Designing an antibody Fv against a glutamine amidotransferase type-2 domain

The target, a glutamine amidotransferase type-2 domain-containing protein from Pseudomonadota, is represented by this sequence: MCGIIGIVSSDQVNHQIYDGLTVLQHRGQHSAGIATCQDQRLFQKKSIGLVRDIFSSEDMQSLIGNIGIGHVRYPTAGSSGLSEAQPFM

The starting binder is an antibody Fv with these heavy and light variable domains: VH: EVKLEESGGGLVQPGGSMKLSCAASGFTLSDYVMNWVRQSPEKGLEWVAEINSFLPIVAIYYAESVKERFTILRDDSKSSVYLQMNSLRAEDTGIYYCSRGIEIGGGYLYSAMGVWGAGTTVTVSS VL: DIQMTQSPTSLSASVGETVTITCRTSENVRNYLTWYQQKQGKSPQVLVYNANNLLDGVPSRFSGSGSGTQYSLKINSLQPEDFGTYYCQHDYSEQQTFGGGTKLEIK

In silico complex, binder last:
């Protein structure tokens, strides 16, 4: 099971996504990622770990943009639980 | 061991086409930012193309000098990135590197190019 | 496109000296700036990412600084293995740009 949050705002979304992921993350969901977009440029970080351990203050300053997505999930060896996601552009 | 190996370079006439390959090992391609960068004595390092994924999002970017002539491709099943180059010009001559973004603290955040291949030479000349 | 002006274009210095290389950008790149070292005949290697973060394994005599439109790479106590060409690069926008390079020659 994974948790997903998406935010579109007039302001920066990075902290709102972080806060949302902190609420969504359950025991055993030790994988998290945040992606944001500003002026069509994608910024991201993802890793194994808890949201509070993955994303430093400096990382948050680098995750800029008014639109973004975040996820938390159980880490898996090999394939991801998101294997059905489709690439687009 | 993380490795990148470029191939497919050579001599080509202006207006011709060429496809470069970058074989990757030791990591999952779709988890990282992948780039093509070229180098010539005249221009130094010049970024060419990026493919980046945060599934289901895939972002692809091209330098203006190559847009609509070059296509970056990724085949996850073959652990390979490609650069299809069409309508080649003399100014496209150089060493072409494949690169992967850095990994920090067990995560991936930046497109800083921490892993590079040895490069493959493309010469566009009559 | 964001223009990257790197200075000096070349530099000669003695072992043990401190040198500073600068990178000026035409627009604010918000610390999305990377410093690379390229030794002759080799691929580039990252030294500093995000303007001021030293990559693990890079000697502590290297440091990055700056913000906005002005960034610097400082090399304290220059060593013989530090010769080569240094590049700055931004990735703030879709068009990513390298500086023109600084060739560092050891006297």

The site centres on a target strand running from R41 to S47. Beside it, the strand residues G33, I34, A35, I69 and H71 form a largely nonpolar patch, while a helix presents E58, D59 and S62, followed by I64 in a loop. Binder residues carry the prefix H: for the heavy chain or L: for the light chain, and residues without a prefix, such as H71 and L42, belong to the target. Numbering is sequential along each chain and follows no antibody scheme.

In the starting design, CDR-H2 lays H:F54 on the nonpolar patch and pairs H:E50 with R41. CDR-H3 hydrogen bonds through its backbone to K46 and S47, and the light chain meets F43, I64 and the helix. All structures and binding effects described here are computed predictions, and none has been measured.

Trial 1 combines H:F54Y in CDR-H2, H:G106Y in CDR-H3 and L:N53K in CDR-L2. In comparison to the starting design, this binder shows a large predicted loss of affinity. Beforehand, H:F54 rests against the patch and against Q44 and K46, the backbone of H:G106 bonds to S47, and L:N53 bonds to E58. The variant cannot be placed reliably on the target, so its contacts are unknown. A hydroxyl on the nonpolar patch or a ring in place of glycine could each be costly, but the trial does not separate the substitutions.

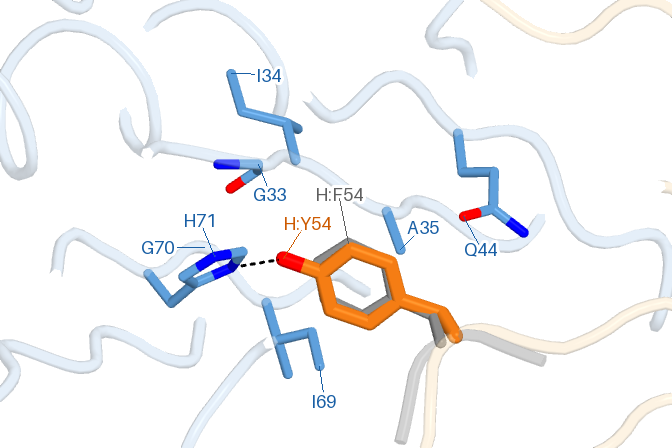
H:F54Y is shown near A35, I69 and H71, with the old side chain gray, the new one orange and the target residues blue. In every panel, a dashed line is a polar contact in that particular model; the description keeps to bonds found in a majority of the models.

Trial 2 introduces H:Y108S alone, and what we see in the prediction is much looser binding. In CDR-H3, H:Y108 makes a backbone-to-backbone hydrogen bond with K46 and also lies against that residue. No dependable model of the variant complex emerges. Serine has the same backbone groups as tyrosine, so a reasonable inference is that its side chain is too short to cover K46 or to support the loop in this position.

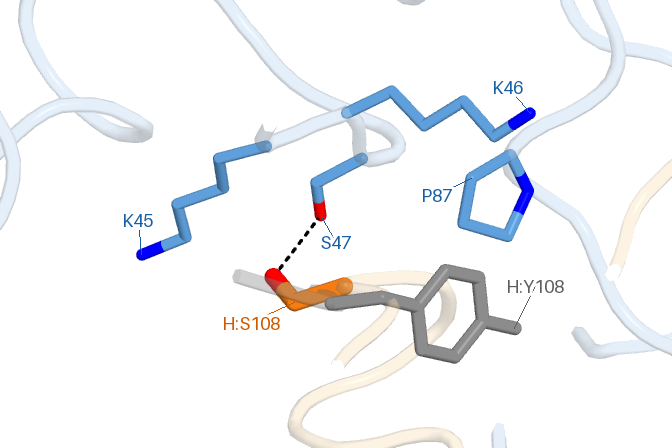
H:Y108S is shown with target residues K45, K46 and S47.

Trial 3 makes H:F54I, H:A59W and H:G107Y. The computed outcome for engagement of the target is a large loss. The original residues supply the ring on the patch, a small contact with L42 and a backbone hydrogen bond to S47, respectively. How the variant would sit is uncertain. Branched isoleucine may cover the patch poorly, and either new aromatic side chain may crowd a place that held a very small residue.

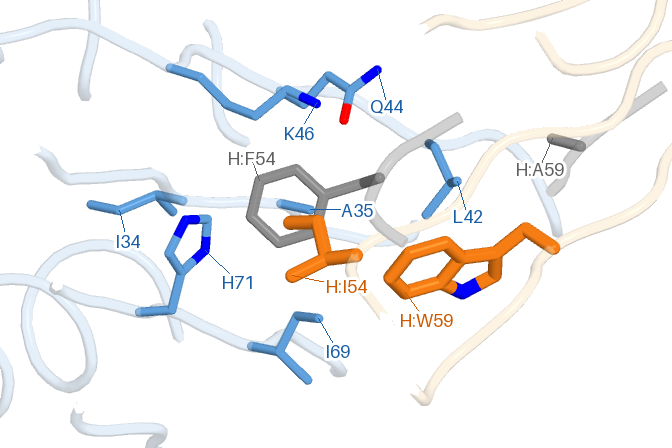
H:F54I and H:A59W are shown with target residues A35, L42, Q44 and I69.

In trial 4, H:S53A, H:Y108D and H:L109M are predicted to leave the binder less able to bind the target. In the starting design, H:S53 bonds through its backbone to Q44 and K46, H:Y108 pairs with K46, and H:L109 leans on K45 and D59. The new contacts cannot be assigned with confidence. Aspartate might seem a natural partner for the nearby lysines, but any such attraction is not enough to help this combination.

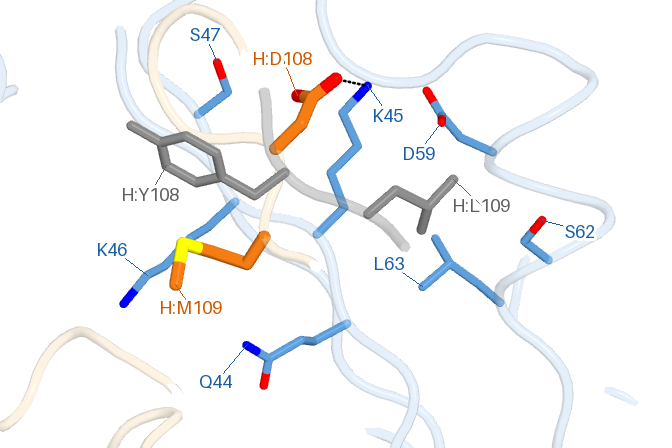
H:Y108D and H:L109M are shown with target residues K45, K46 and D59.

Trial 5 brings together H:S30D, H:E50Q, H:Y108D and H:Y110L. For this binder, the modelled association is strongly disfavored relative to the starting design, which remains the best design so far. H:S30 in CDR-H1 only grazes K46, whereas H:E50 forms a salt bridge with R41, H:Y108 lies along K46 and H:Y110 hydrogen bonds to D59. Without a trustworthy structure of the variant, we have only chemistry to go on. Glutamine lacks the charge for the salt bridge, aspartate offers little packing surface, and the leucine side chain cannot hydrogen bond. Any of these could contribute.

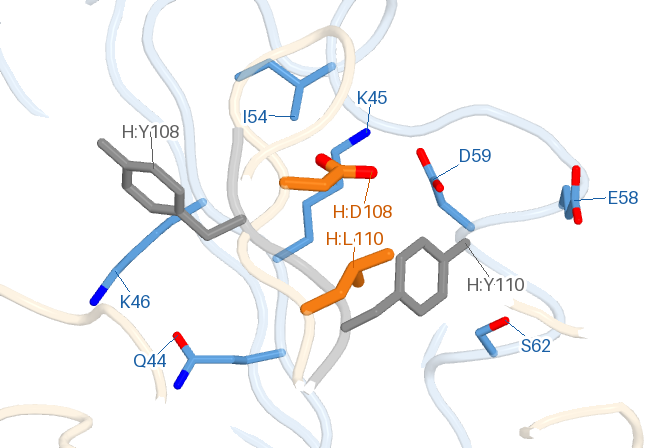
H:Y108D and H:Y110L are laid onto the earlier design's pose, near target residues K45, K46 and D59.

Trial 6 makes L:Y32F in CDR-L1, and predicted binding goes up. The tyrosine sits against F43, S62 and I64 and hydrogen bonds to the backbone of S62. Phenylalanine gives up that bond but keeps the packing, and elsewhere H:N52 gains a hydrogen bond to the backbone of L42. The ring appears to be the useful part. A hydroxyl must shed water to enter an interface, and beside the nonpolar F43 and I64 its bond may not repay that cost. L:Y32F is carried forward.

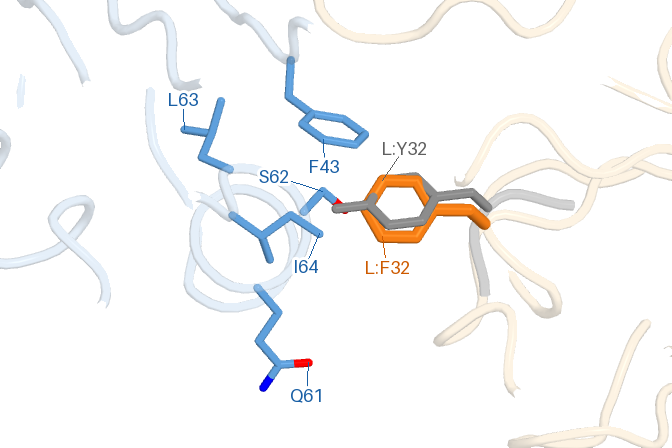
L:Y32F is shown with target residues F43, S62 and I64.

Trial 7 tests H:F54H. In comparison to the best design so far, this binder shows a large loss of computed affinity. Histidine still touches G33, A35, Q44 and K46, and it adds hydrogen bonds to Q44 and H71, but the packing against I34, I69 and H71 is gone. The backbones of H:D31, H:S53 and H:Y108 also lose their bonds to K46. Because the substitution stands alone, the loss can be traced to this position. The patch seems to need a full nonpolar ring, and new hydrogen bonds do not make up for its absence.

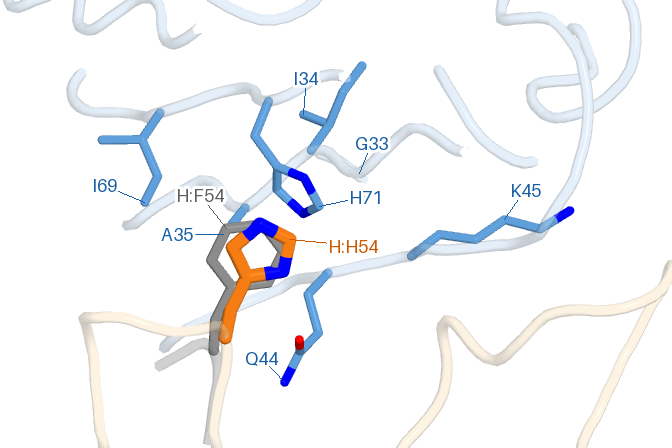
H:F54H is shown with target residues I34, Q44, I69 and H71.

If we introduce H:N52Q, H:L109F and H:Y110N, as trial 8 does, we see tighter binding in the model. H:Q52 preserves the contacts of the asparagine, touching L42 and bonding to its backbone and to Q44. H:F109 settles against S62, where the leucine met K45, D59 and L63. H:Y110 by now only brushes Q44, and H:N110 does the same. The backbone bond from H:D31 to K46 is lost. These contacts do not explain the gain, and no single substitution can be credited. All three join L:Y32F in the best design so far.

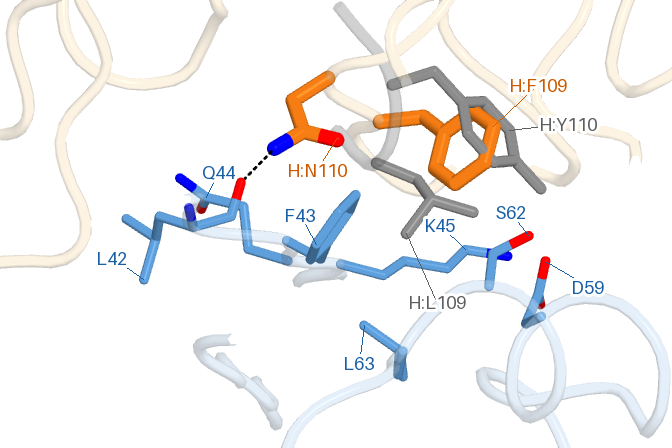
H:L109F and H:Y110N are shown with target residues Q44, K45, D59 and S62.

Trial 9 combines H:E50N, H:S53T, H:I104D and H:N110L. The expected outcome for engagement of the target is a large loss. Before the change, H:E50 pairs with R41, the backbone of H:S53 bonds to Q44 and K46, that of H:I104 bonds to K45, and H:N110 hardly reaches Q44. The variant has no well-defined placement. As in trial 5, the negative charge facing R41 is removed, which makes it a plausible cause, although other substitutions accompany it both times.

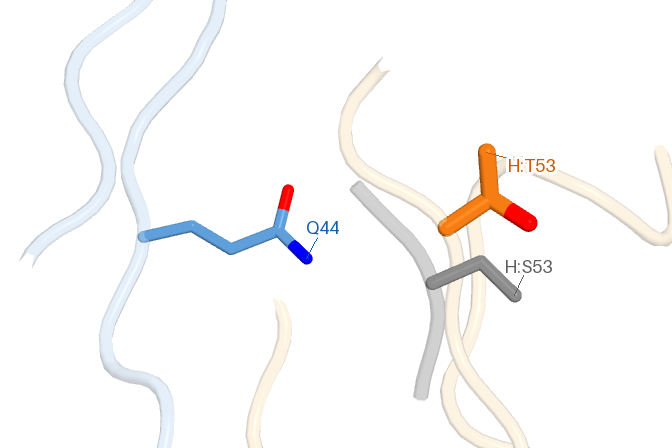
H:S53T is shown with target residue Q44.

In trial 10, H:P56I, H:I104V, H:Y108Q and L:N53R are predicted to leave the binder better able to bind the target. The clearest local change is at the helix, where the hydrogen bond from L:N53 to E58 gives way to an arginine that lies along E58 and forms a salt bridge with D59. A long, positive side chain suits this acidic pair. H:V104 keeps the backbone bond to K45, and H:Q108 keeps both the backbone bond and the packing with K46, which suggests that this position can do without a ring if the side chain is long enough. Neither H:P56 nor H:I56 contacts the target consistently.

Elsewhere, H:L55 gains contact with H71, and H:N110 now touches F43 and pairs backbone to backbone with Q44, while H:F54 loses contact with K46. The benefit cannot be divided among the four substitutions, and all are carried forward.

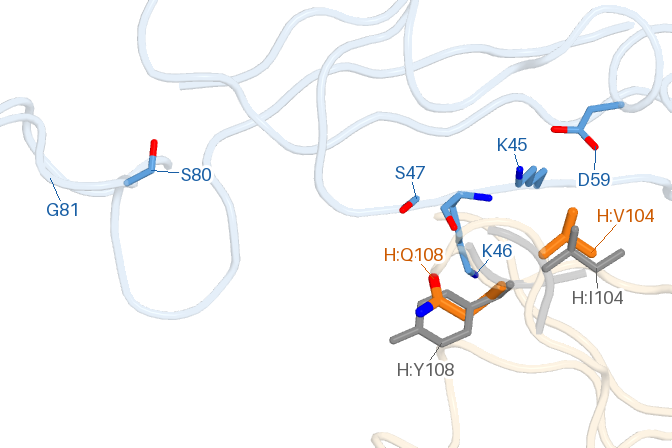
H:Y108Q and H:I104V are shown with target residues K45, K46 and S47.

Trial 11 makes H:S111T in CDR-H3. For this binder, the predicted association is about on par with the best design so far. Neither side chain holds a lasting contact with the target in this setting, so the added methyl group presumably has little to gain or disturb. Serine is retained.

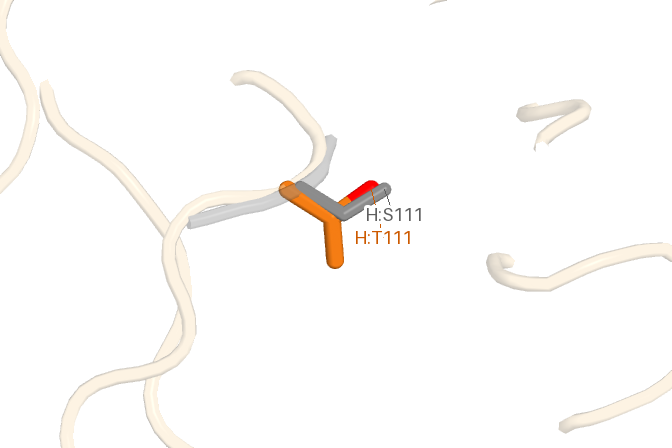
H:S111T is shown with no target residue close enough to be drawn.

With L:F32S in trial 12, computed binding goes down sharply. The phenylalanine spans F43, S62 and I64, whereas serine makes only a glancing contact with F43. The effects spread to both chains: H:V104 loses its backbone bond to K45, H:F109 leaves S62, and L:Y92 loses its hydrogen bond to Q38. Together with trial 6, this suggests that the ring both covers a nonpolar surface and helps seat the neighbouring loops.

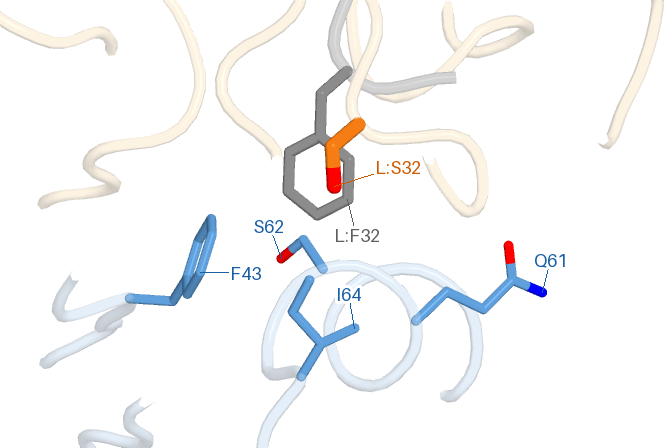
L:F32S is shown with target residues F43, S62 and I64.

Trial 13 tests H:G106Y on its own. Compared with the best design so far, this binder shows a large drop in predicted affinity. The glycine at this stage only skims S47, and the tyrosine gains a backbone hydrogen bond to it. However, H:V104 loses its bond to K45, and H:N110 loses its hydrogen bonding to the backbone of Q44. Glycine takes little room and allows backbone angles that other residues resist, so it may be what lets CDR-H3 lie properly along the strand.

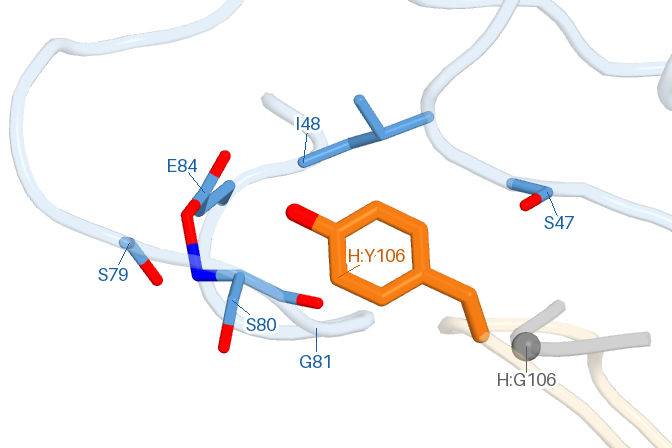
H:G106Y is shown with target residues S47, I48, S80 and E84.

If we introduce H:I57V, H:A59L and L:R53V in trial 14, the prediction is much looser binding. L:V53 loses the contact with E58 and the salt bridge with D59. H:V57 loses the faint contacts that isoleucine made with L42 and I69. H:L59 still meets L42, but H:Q52 no longer bonds to that residue's backbone, and the framework residue H:Y61 no longer rests on R41. The missing salt bridge is a likely contributor, and crowding near L42 may be another.

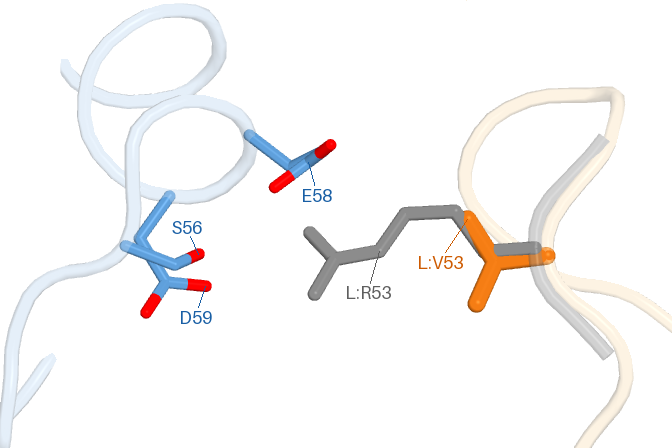
L:R53V is shown with target residues S56, E58 and D59.

Trial 15 combines H:F54L and H:L55P with L:Q96N in CDR-L3. The modelled outcome for engagement of the target is a large loss. H:L54 reaches only A35 and L42, giving up G33, I34, Q44, I69 and H71, while H:P55 keeps the contact that H:L55 made with H71. There are gains: L:N96 bonds to R41, which the glutamine scarcely touched, the backbones of L:S93 and H:G106 bond to R41 and S47 respectively, and H:I56 meets I69. Against these, H:Q52 loses its bond to the backbone of L42, and H:N110 loses its contact with F43 and a bond to the backbone of Q44. Poorer coverage of the patch would fit every other replacement of H:F54, although proline may also reshape the loop.

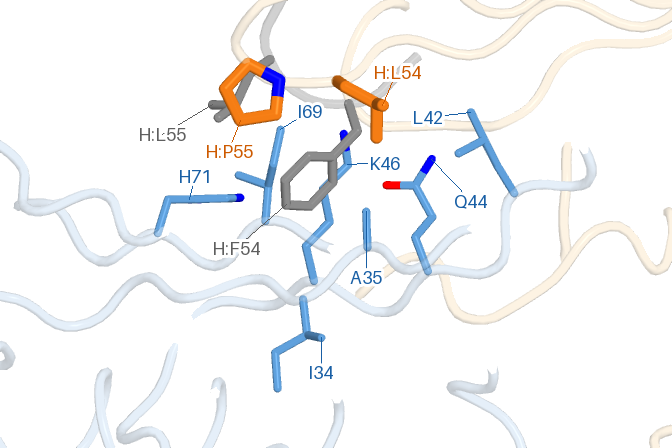
H:F54L and H:L55P are shown with target residues A35, L42, I69 and H71.

The best design overall is the one from trial 10. It carries H:N52Q, H:P56I, H:I104V, H:Y108Q, H:L109F, H:Y110N, L:Y32F and L:N53R. It is predicted to bind far better than the starting design, and its interface is modelled with moderate confidence.

Its sequence is: VH: EVKLEESGGGLVQPGGSMKLSCAASGFTLSDYVMNWVRQSPEKGLEWVAEIQSFLIIVAIYYAESVKERFTILRDDSKSSVYLQMNSLRAEDTGIYYCSRGIEVGGGQFNSAMGVWGAGTTVTVSS VL: DIQMTQSPTSLSASVGETVTITCRTSENVRNFLTWYQQKQGKSPQVLVYNANRLLDGVPSRFSGSGSGTQYSLKINSLQPEDFGTYYCQHDYSEQQTFGGGTKLEIK

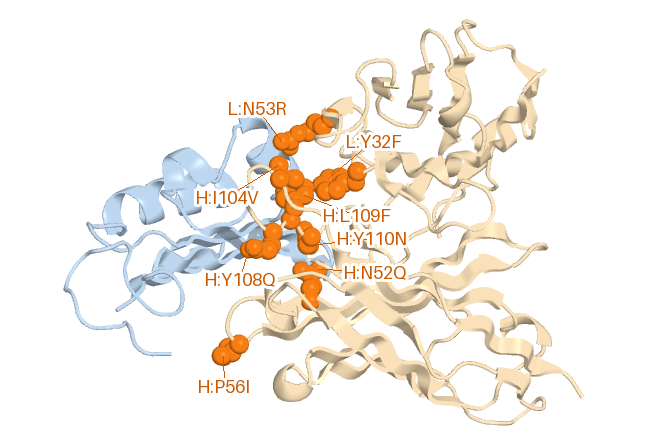
The whole final complex is shown with the target pale blue, the binder pale orange and the side chains that differ from the start as orange spheres.

Against this target, the predictions favor phenylalanine at two anchoring positions: H:F54 on the patch around A35, I69 and H71, and L:F32 against F43, S62 and I64. Single substitutions support both. They also favor complementary charges, with H:E50 facing R41 and L:R53 facing E58 and D59, although that evidence comes only from combined substitutions. Along the strand from L42 to K46, the preferred design hydrogen bonds through H:Q52, H:S53, H:V104, H:Q108 and H:N110, often using backbone atoms. That arrangement appears to benefit from the flexibility of H:G106 and from a side chain at H:108 long enough to lie against K46.

The predictions disfavor a polar ring at H:54, serine at L:32 or H:108, and tyrosine at H:106. With less certainty, they also argue against aliphatic residues at H:54, added bulk at H:59 or H:107, and removal of either salt bridge. They give little reason to pursue a new hydrogen bond when it costs the packing of an anchoring ring or the pairing along the target strand.